The target was gamma-glutamylcyclotransferase from Bacteroidota: MNLFVYGTLRNTYDNPMAQLLRQNARLIGHGYIPGRLFDLGWYPGATYEPDSQYRVWGDVFELSDESILKQLDDYEGIDNHPDDEYVRRDVPVQMEQEQVRCQMYVFLKADGQQILIESGNYLSK

The starting binder was a nanobody, numbered sequentially along its chain: EVQLVESGGGLVQPGGSLRLSCAASGFTVRYYPMAWYRQAPGKGRELVAGIAPSSYTYYADSVKGRFTISRDNAKNTLYLQMNSLRPEDTAVYYCAALTDNTNAGDDENYYWGQGTLVTVSS

In silico complex, binder last:
């Protein structure tokens, strides 16, 4: 099971959930998806848009145990509610030589008013 | 109608603690970004701490390790626990909500409370 992270869970962050991810997963590389990355003030949100000219860049982790997904879902506030900020989806991530199927927390509230991070890379925004 | 009502401010000695509360009505705090800002006399308004619907928390460098933002979804209330207070923490503290999913850096896109004064002085 692979996880694609584009924001505050990326390998360079030291928050408690990013640390928990690194303790329970192996960084296997970097990749991108077609979509838009938005600056939400102090955290990001990204869409998955197969036809987008924009790319969202991130880290790919191989999870040692799928049980960590429950903790990540709780952290990301996945309630299965219409007002949820994110949904977790299976998406194809383009890595250097191949596409890899990953779980991704997809931002649901893009309405045209958010600041686009044109680089698609939260680490160099 | 959206309303944010802050309470818990007051006078405290350096090294003391205060807990600020922000009671929200007109929306559900669980699903929206919420924040505490502060404004010292003669200064601009600055972001102190934020909490995302995802429970991700942000802190300004000046308050990391001393302040804790939290929310109680059952009470529809946002909190700021302020420990190890310093004179430079003296300010009016404002609760803010970004209820229209607009740019968090644009004050026109926030709902604001009236503020609560925190004075840190011997």
């Amino acid at each position: 099971m692979n996880l694609f992270v584009y924001g505050t869970l990326r390998n360079t962050y030291d928050n408690p959930m990013a640390q928990l991810l690194r303790q329970n997963a192996r960084l296997i590389g970097h990749g991108y998806i077609p979509g838009r990355l938005f600056d939400l003030g102090w955290y990001p949100g990204a869409t998955y848009e197969p036809d987008s000219q924009y790319r969202v860049w991130g880290d790919v982790f191989e999870l040692s145990d799928e049980s960590i997904l429950k903790q990540l879902d709780d952290y990301e506030g996945i309630d299965n509610h219409p007002d949820d900020e994110y949904v977790r989806r299976d998406v194809p991530v383009q890595m250097e030589q191949e596409q890899v199927r990953c779980q991704m927390y997809v931002f649901l509230k893009a309405d045209g008013q958010q600041i686009l991070i044109e680089s698609g890379n939260y680490l160099s925004k | 109608e959206v309303q944010l009502v802050e309470s818990g401010g007051g006078l405290v000695q350096p090294g003391g603690s205060l807990r600020l509360s922000c009671a929200a009505s007109g929306f559900t705090v669980r699903y929206y970004p919420m924040a505490w800002y502060r404004q010292a006399p003669g200064k601009g308004r600055e972001l102190v701490a934020g909490i995302a619907p995802s429970s991700y928390t942000y802190y300004a460098d000046s308050v990391k390790g001393r302040f804790t933002i939290s929310r109680d979804n059952a009470k529809n209330t946002l909190y700021l626990q302020m420990n190890s207070l310093r004179p430079e923490d003296t300010a009016v503290y404002y609760c803010a909500a970004l209820t229209d999913n607009t740019n968090a850096g644009d004050d026109e896109n926030y709902y604001w409370g009236q503020g609560t004064l925190v004075t840190v002085s011997s």

All structures and binding effects described here were computed, not measured.

## Step 1: Y31H

With Y31H in place in the binder's CDR1, predicted binding fell. The tyrosine had rested against target H81 and D83 and made a backbone hydrogen bond to target K109. The histidine variant could not be placed reliably, so its contacts were unknown, but the smaller ring may have covered this polar patch less well. The starting design remained the current lead.

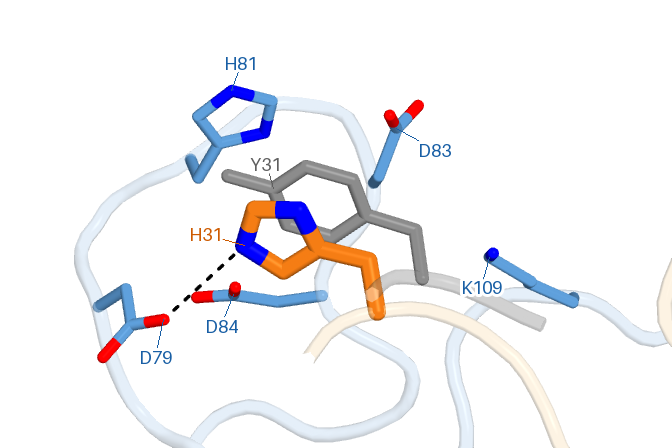
Y31H near target D79, H81, D83 and K109, with the old side chain in gray, the new one in orange and target residues in blue. Only one of the repeated predictions is pictured each time, with dashes for its possible hydrogen bonds; only those that persist from model to model count as bonds in the text.

## Step 2: T102Y

Checked in silico, T102Y in CDR3 looked like an upgrade. Threonine had touched only target Q113. Tyrosine reached across target L40, E85, F107, K109 and Q114 and formed a hydrogen bond with E85. Its ring and hydroxyl probably suited this mix of nonpolar and charged side chains, outweighing the loss of the backbone hydrogen bond from binder Y31 to target K109. The variant became the current lead.

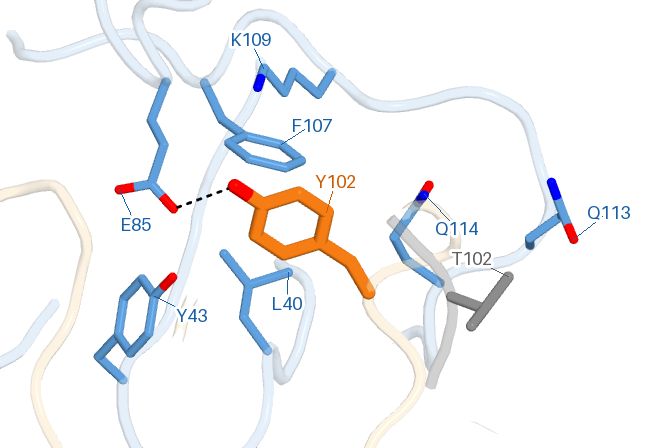
T102Y among target L40, E85, F107, K109, Q113 and Q114.

## Step 3: P33V

The affinity of the P33V variant was estimated to be lower than that of the current lead. This CDR1 proline lay against target W42 and Y43, and proline rings often pair well with aromatic side chains. No dependable arrangement emerged for valine, which may have fitted the rings poorly or left the backbone less constrained. Proline was retained.

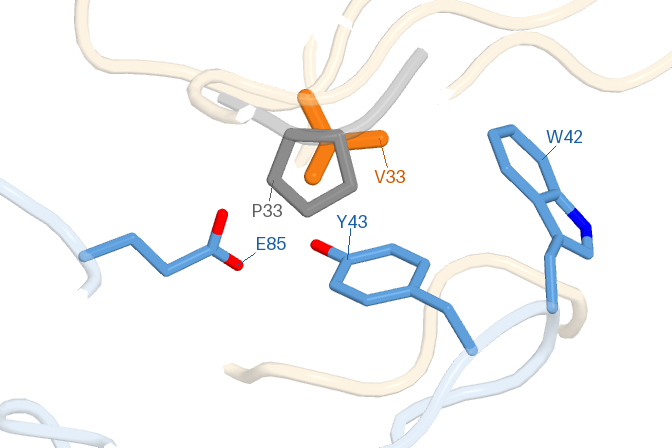
P33V beside target W42, Y43 and E85.

## Step 4: P33A

With P33A at the same position, modelled binding dropped. Alanine still touched target W42 and Y43, but binder Y102 no longer packed against target E85. Since both a branched and a small replacement did worse, proline's value may have lain in holding the local shape as well as in its own contacts. The edit was discarded.

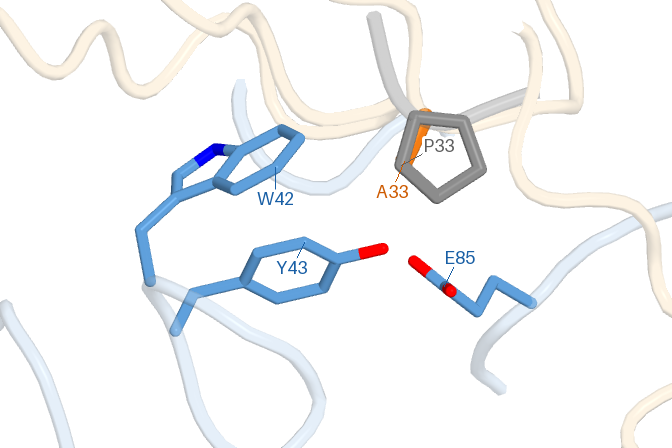
P33A with target W42, Y43 and E85.

## Step 5: P53G

In silico, P53G in CDR2 looked like a large downgrade. Proline had sat against target E85, whereas the glycine variant gave no trustworthy binding geometry. Glycine removes the side chain and frees the backbone, and either change could have been costly here. The current lead kept P53.

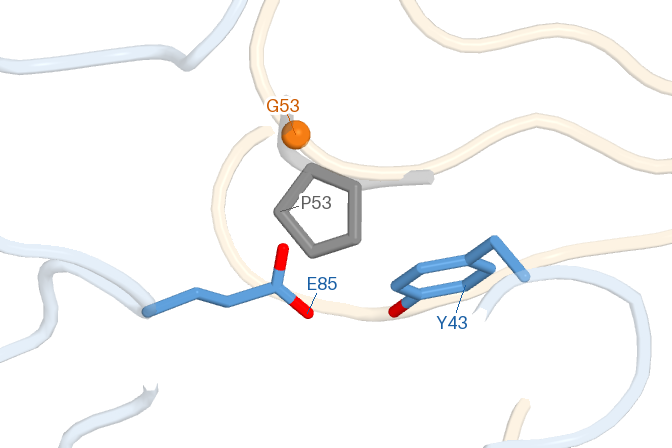
P53G laid onto the earlier design's pose, near target Y43 and E85.

## Step 6: A52P

The A52P variant, also in CDR2, had a higher estimated affinity than the current lead. Alanine had contacted target Y43 alone, while proline met both W42 and Y43. Elsewhere, binder R30 and Y31 gained packing against target D79 and binder N101 gained a hydrogen bond to target Q113, although binder Y56 lost contact with target Y43. Proline plausibly offered the aromatic pair more surface and stiffened the loop. The current lead now carried T102Y and A52P.

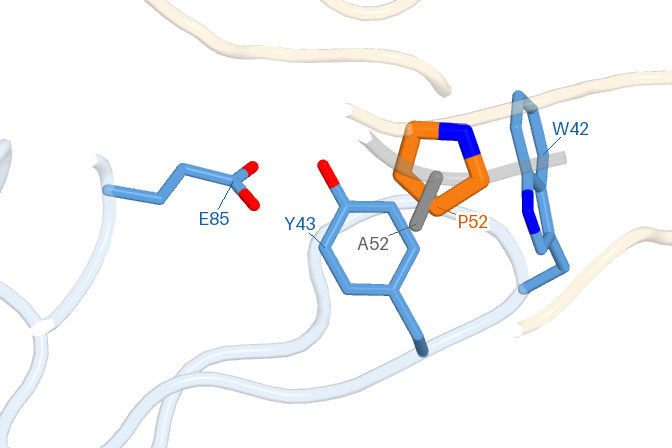
A52P next to target W42, Y43 and E85.

## Step 7: N101D

With N101D in CDR3, binding was predicted to weaken. Asparagine had packed against target Q113, hydrogen-bonded to it and made a backbone hydrogen bond to target Q114. Aspartate kept only the packing and brought a negative charge close to target D111, while binder Y31 lost its packing against target D79. Charge repulsion and the missing hydrogen bonds were the likely costs, and N101 stayed.

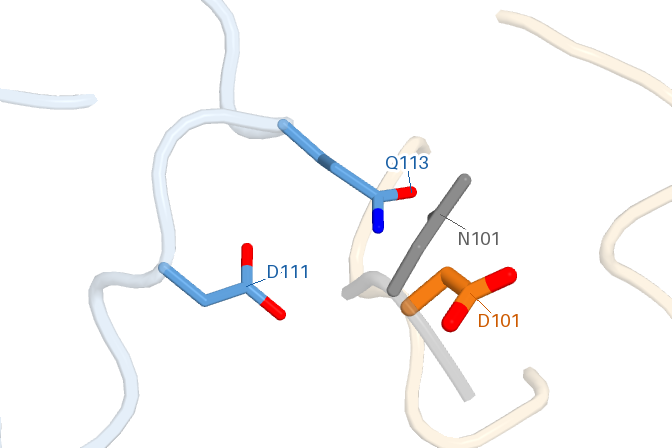
N101D near target D111 and Q113.

## Step 8: R30L

Tested computationally, R30L in CDR1 appeared to be a severe downgrade. Arginine had lain against target D79, forming a salt bridge with it and a hydrogen bond to the backbone of target G77. The leucine variant's placement was uncertain, but a hydrocarbon side chain can supply neither polar interaction, which probably explained the loss. The edit was dropped.

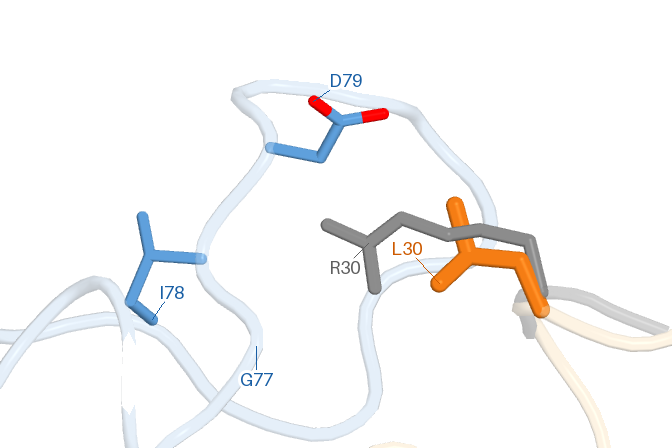
R30L superimposed on the earlier design's pose, with target G77, I78 and D79.

## Step 9: Y102R

The Y102R variant's affinity was estimated to be close to that of the current lead. Arginine gave up tyrosine's broad contacts and instead packed against target Q113 and hydrogen-bonded to it. Its CDR3 neighbors also changed partners: N101 left target Q113 and met K109, and N103 gained a hydrogen bond to the backbone of target D39. These new interactions apparently compensated, suggesting that an aromatic ring was not essential here. With no clear gain, Y102 was kept.

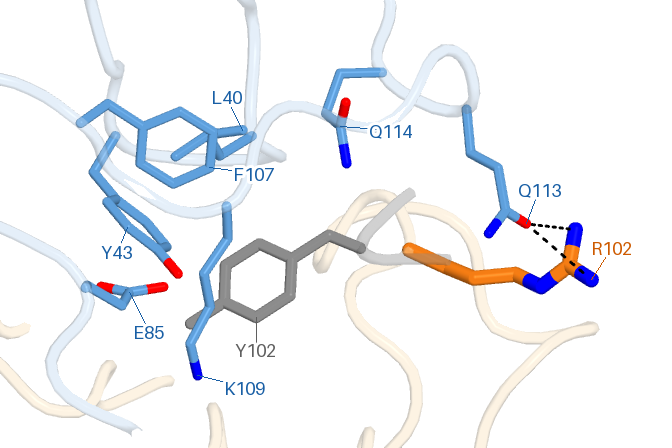
Y102R among target L40, E85, F107, K109, Q113 and Q114.

## Step 10: R30N

With R30N in CDR1, computed binding fell sharply. The variant could not be positioned with confidence, so it was unclear what replaced arginine's bonds to target G77 and D79. Asparagine can donate hydrogen bonds, but it is short and neutral. Polarity alone therefore seemed insufficient, and the current lead was unchanged.

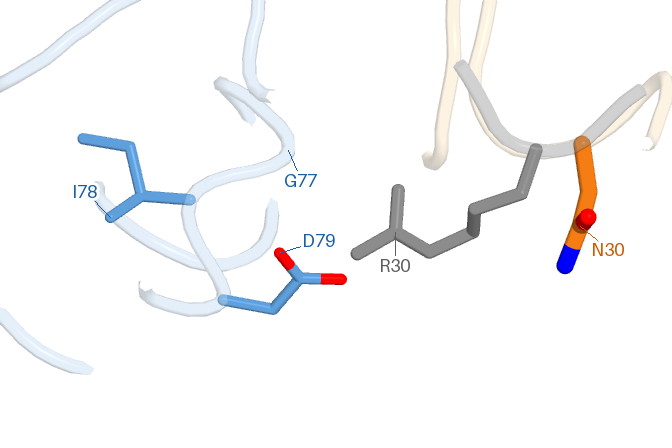
R30N beside target G77, I78 and D79.

## Step 11: G50L

Checked in silico, G50L in CDR2 looked like a major downgrade. Glycine had only grazed target W42, and no reliable structure was obtained with leucine. Such a light contact need not mean that there is a gap to fill: the absence of a side chain may have been what left room for the target's tryptophan. Glycine was retained.

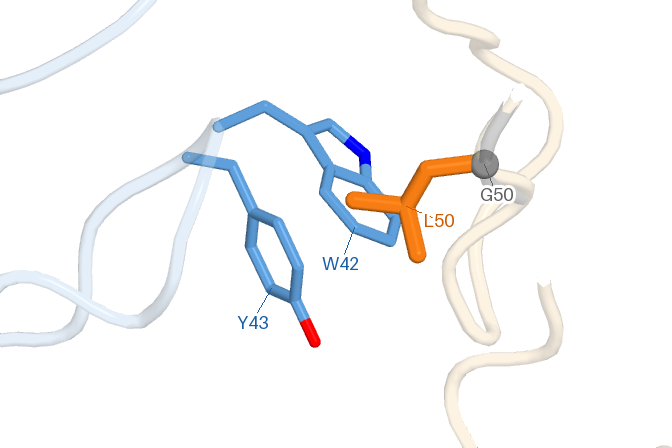
G50L laid onto the earlier design's pose, beside target W42 and Y43.

## Step 12: Y31K

The estimated affinity of the Y31K variant was below that of the current lead. By now this CDR1 tyrosine hydrogen-bonded to target D79 and lay against D79, H81 and D83, all of which lysine merely brushed. Binder P33 and A35 gained contact with target W42, and binder Y56 with target Y75. However, binder R30 lost its packing against target D79, P52 its contact with target W42, and N101 its hydrogen bond to target Q113. Even beside acidic residues, positive charge seemed a poor substitute for tyrosine's broad ring and hydroxyl, so Y31 stayed.

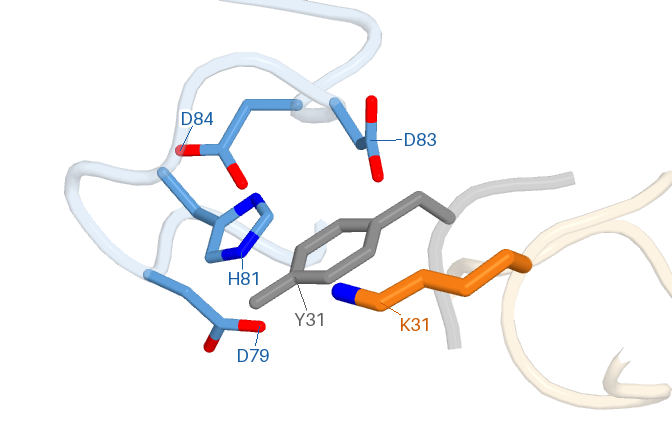
Y31K near target D79, H81, D83 and D84.

## Step 13: R30W

With R30W in CDR1, predicted binding dropped steeply. The tryptophan variant had no well-defined placement to compare with arginine's hold on target G77 and D79. Aliphatic, neutral polar and aromatic replacements had all fared badly, pointing to a need for arginine's combination of charge, reach and hydrogen bonding. The edit was set aside.

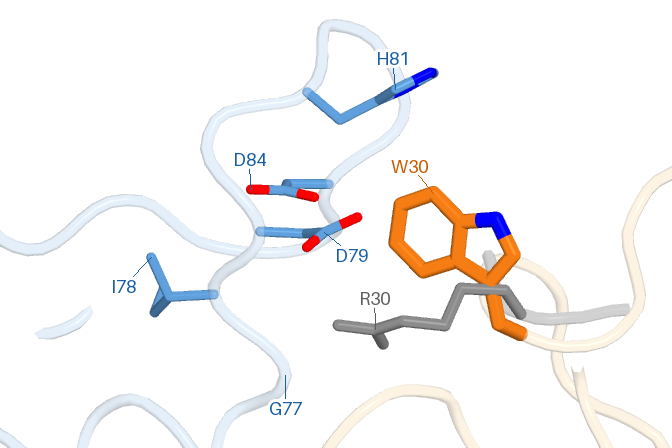
R30W superimposed on the earlier design's pose, near target G77, I78, D79, H81 and D84.

## Step 14: Y32R

Evaluated computationally, Y32R in CDR1 looked like an upgrade. Tyrosine had made only glancing contact with target D83 and K109, and arginine found no stable partner on the target. Binder P33 regained contact with target W42 and Y43, as did A35 with target W42. Meanwhile, binder R30 and Y31 lost packing against target D79, and P52 against target W42. These exchanges did not clearly explain the gain, though longer-range attraction to the acidic surface may have contributed. Y32R joined the current lead.

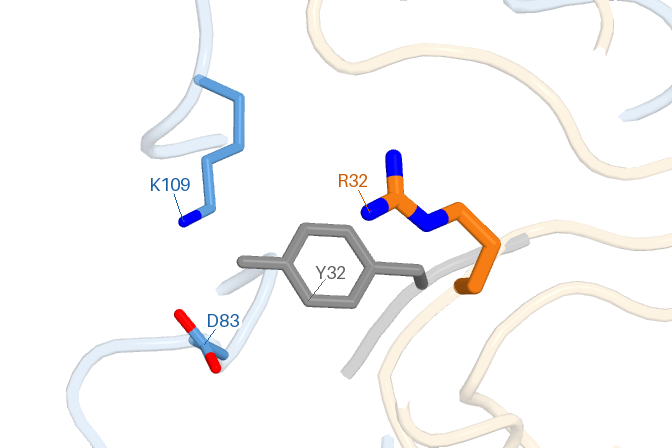
Y32R with target D83 and K109.

## Step 15: S54V

The S54V variant's affinity was estimated to be far lower than that of the current lead. This CDR2 serine had rested against target E76, and valine kept that contact while adding target Y86. The contacts alone did not account for the drop. A branched, nonpolar side chain may have crowded the loop or shielded the glutamate from water. Serine was kept.

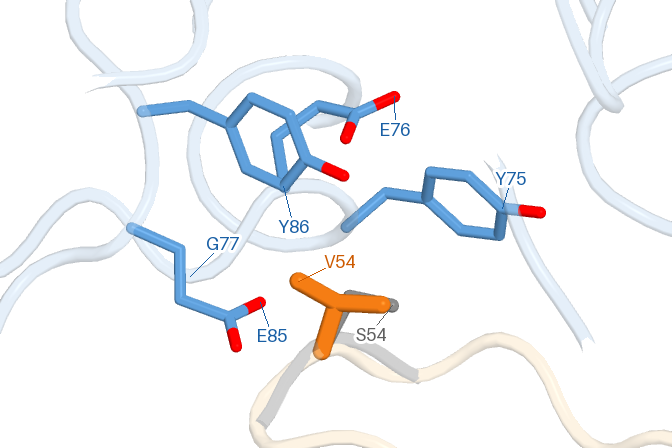
S54V among target Y75, E76, G77, E85 and Y86.

## The final design and what the predictions favored

The best design carried Y32R, A52P and T102Y. It was predicted to bind far better than the starting nanobody, with moderate confidence in the modelled interface.

Its sequence was: EVQLVESGGGLVQPGGSLRLSCAASGFTVRYRPMAWYRQAPGKGRELVAGIPPSSYTYYADSVKGRFTISRDNAKNTLYLQMNSLRPEDTAVYYCAALTDNYNAGDDENYYWGQGTLVTVSS

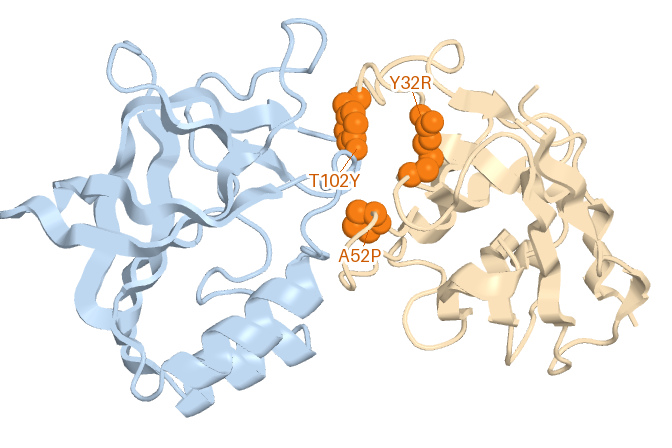
The final complex, with the target in pale blue, the binder in pale orange and the side chains changed by Y32R, A52P and T102Y as orange spheres.

Along the target's acidic loop around D79 and D83, the predictions favored arginine at binder position 30, for its salt bridge and its bond to the target backbone, and tyrosine at 31, for packing and hydrogen bonding. Arginine was also preferred to tyrosine at 32, despite having no steady contact.

Around target W42 and Y43, the modelled interface rested on nonpolar and aromatic side chains: binder P33, A35, L47, P52, Y56 and Y58. The predictions favored compact, rigid prolines at binder positions 33, 52 and 53, with small residues nearby, glycine at 50 and serine at 54.

In CDR3, they favored a neutral amide at 101, facing target Q113 and Q114, and a long side chain capable of hydrogen bonding at 102. Tyrosine there spanned target L40, E85 and F107, while arginine did about as well through different contacts.

The predictions argued most strongly against replacing binder R30, putting glycine at 53, or adding branched nonpolar bulk at 50 or 54. They also disfavored histidine or lysine at 31, valine or alanine at 33, and a negative charge at 101 beside target D111.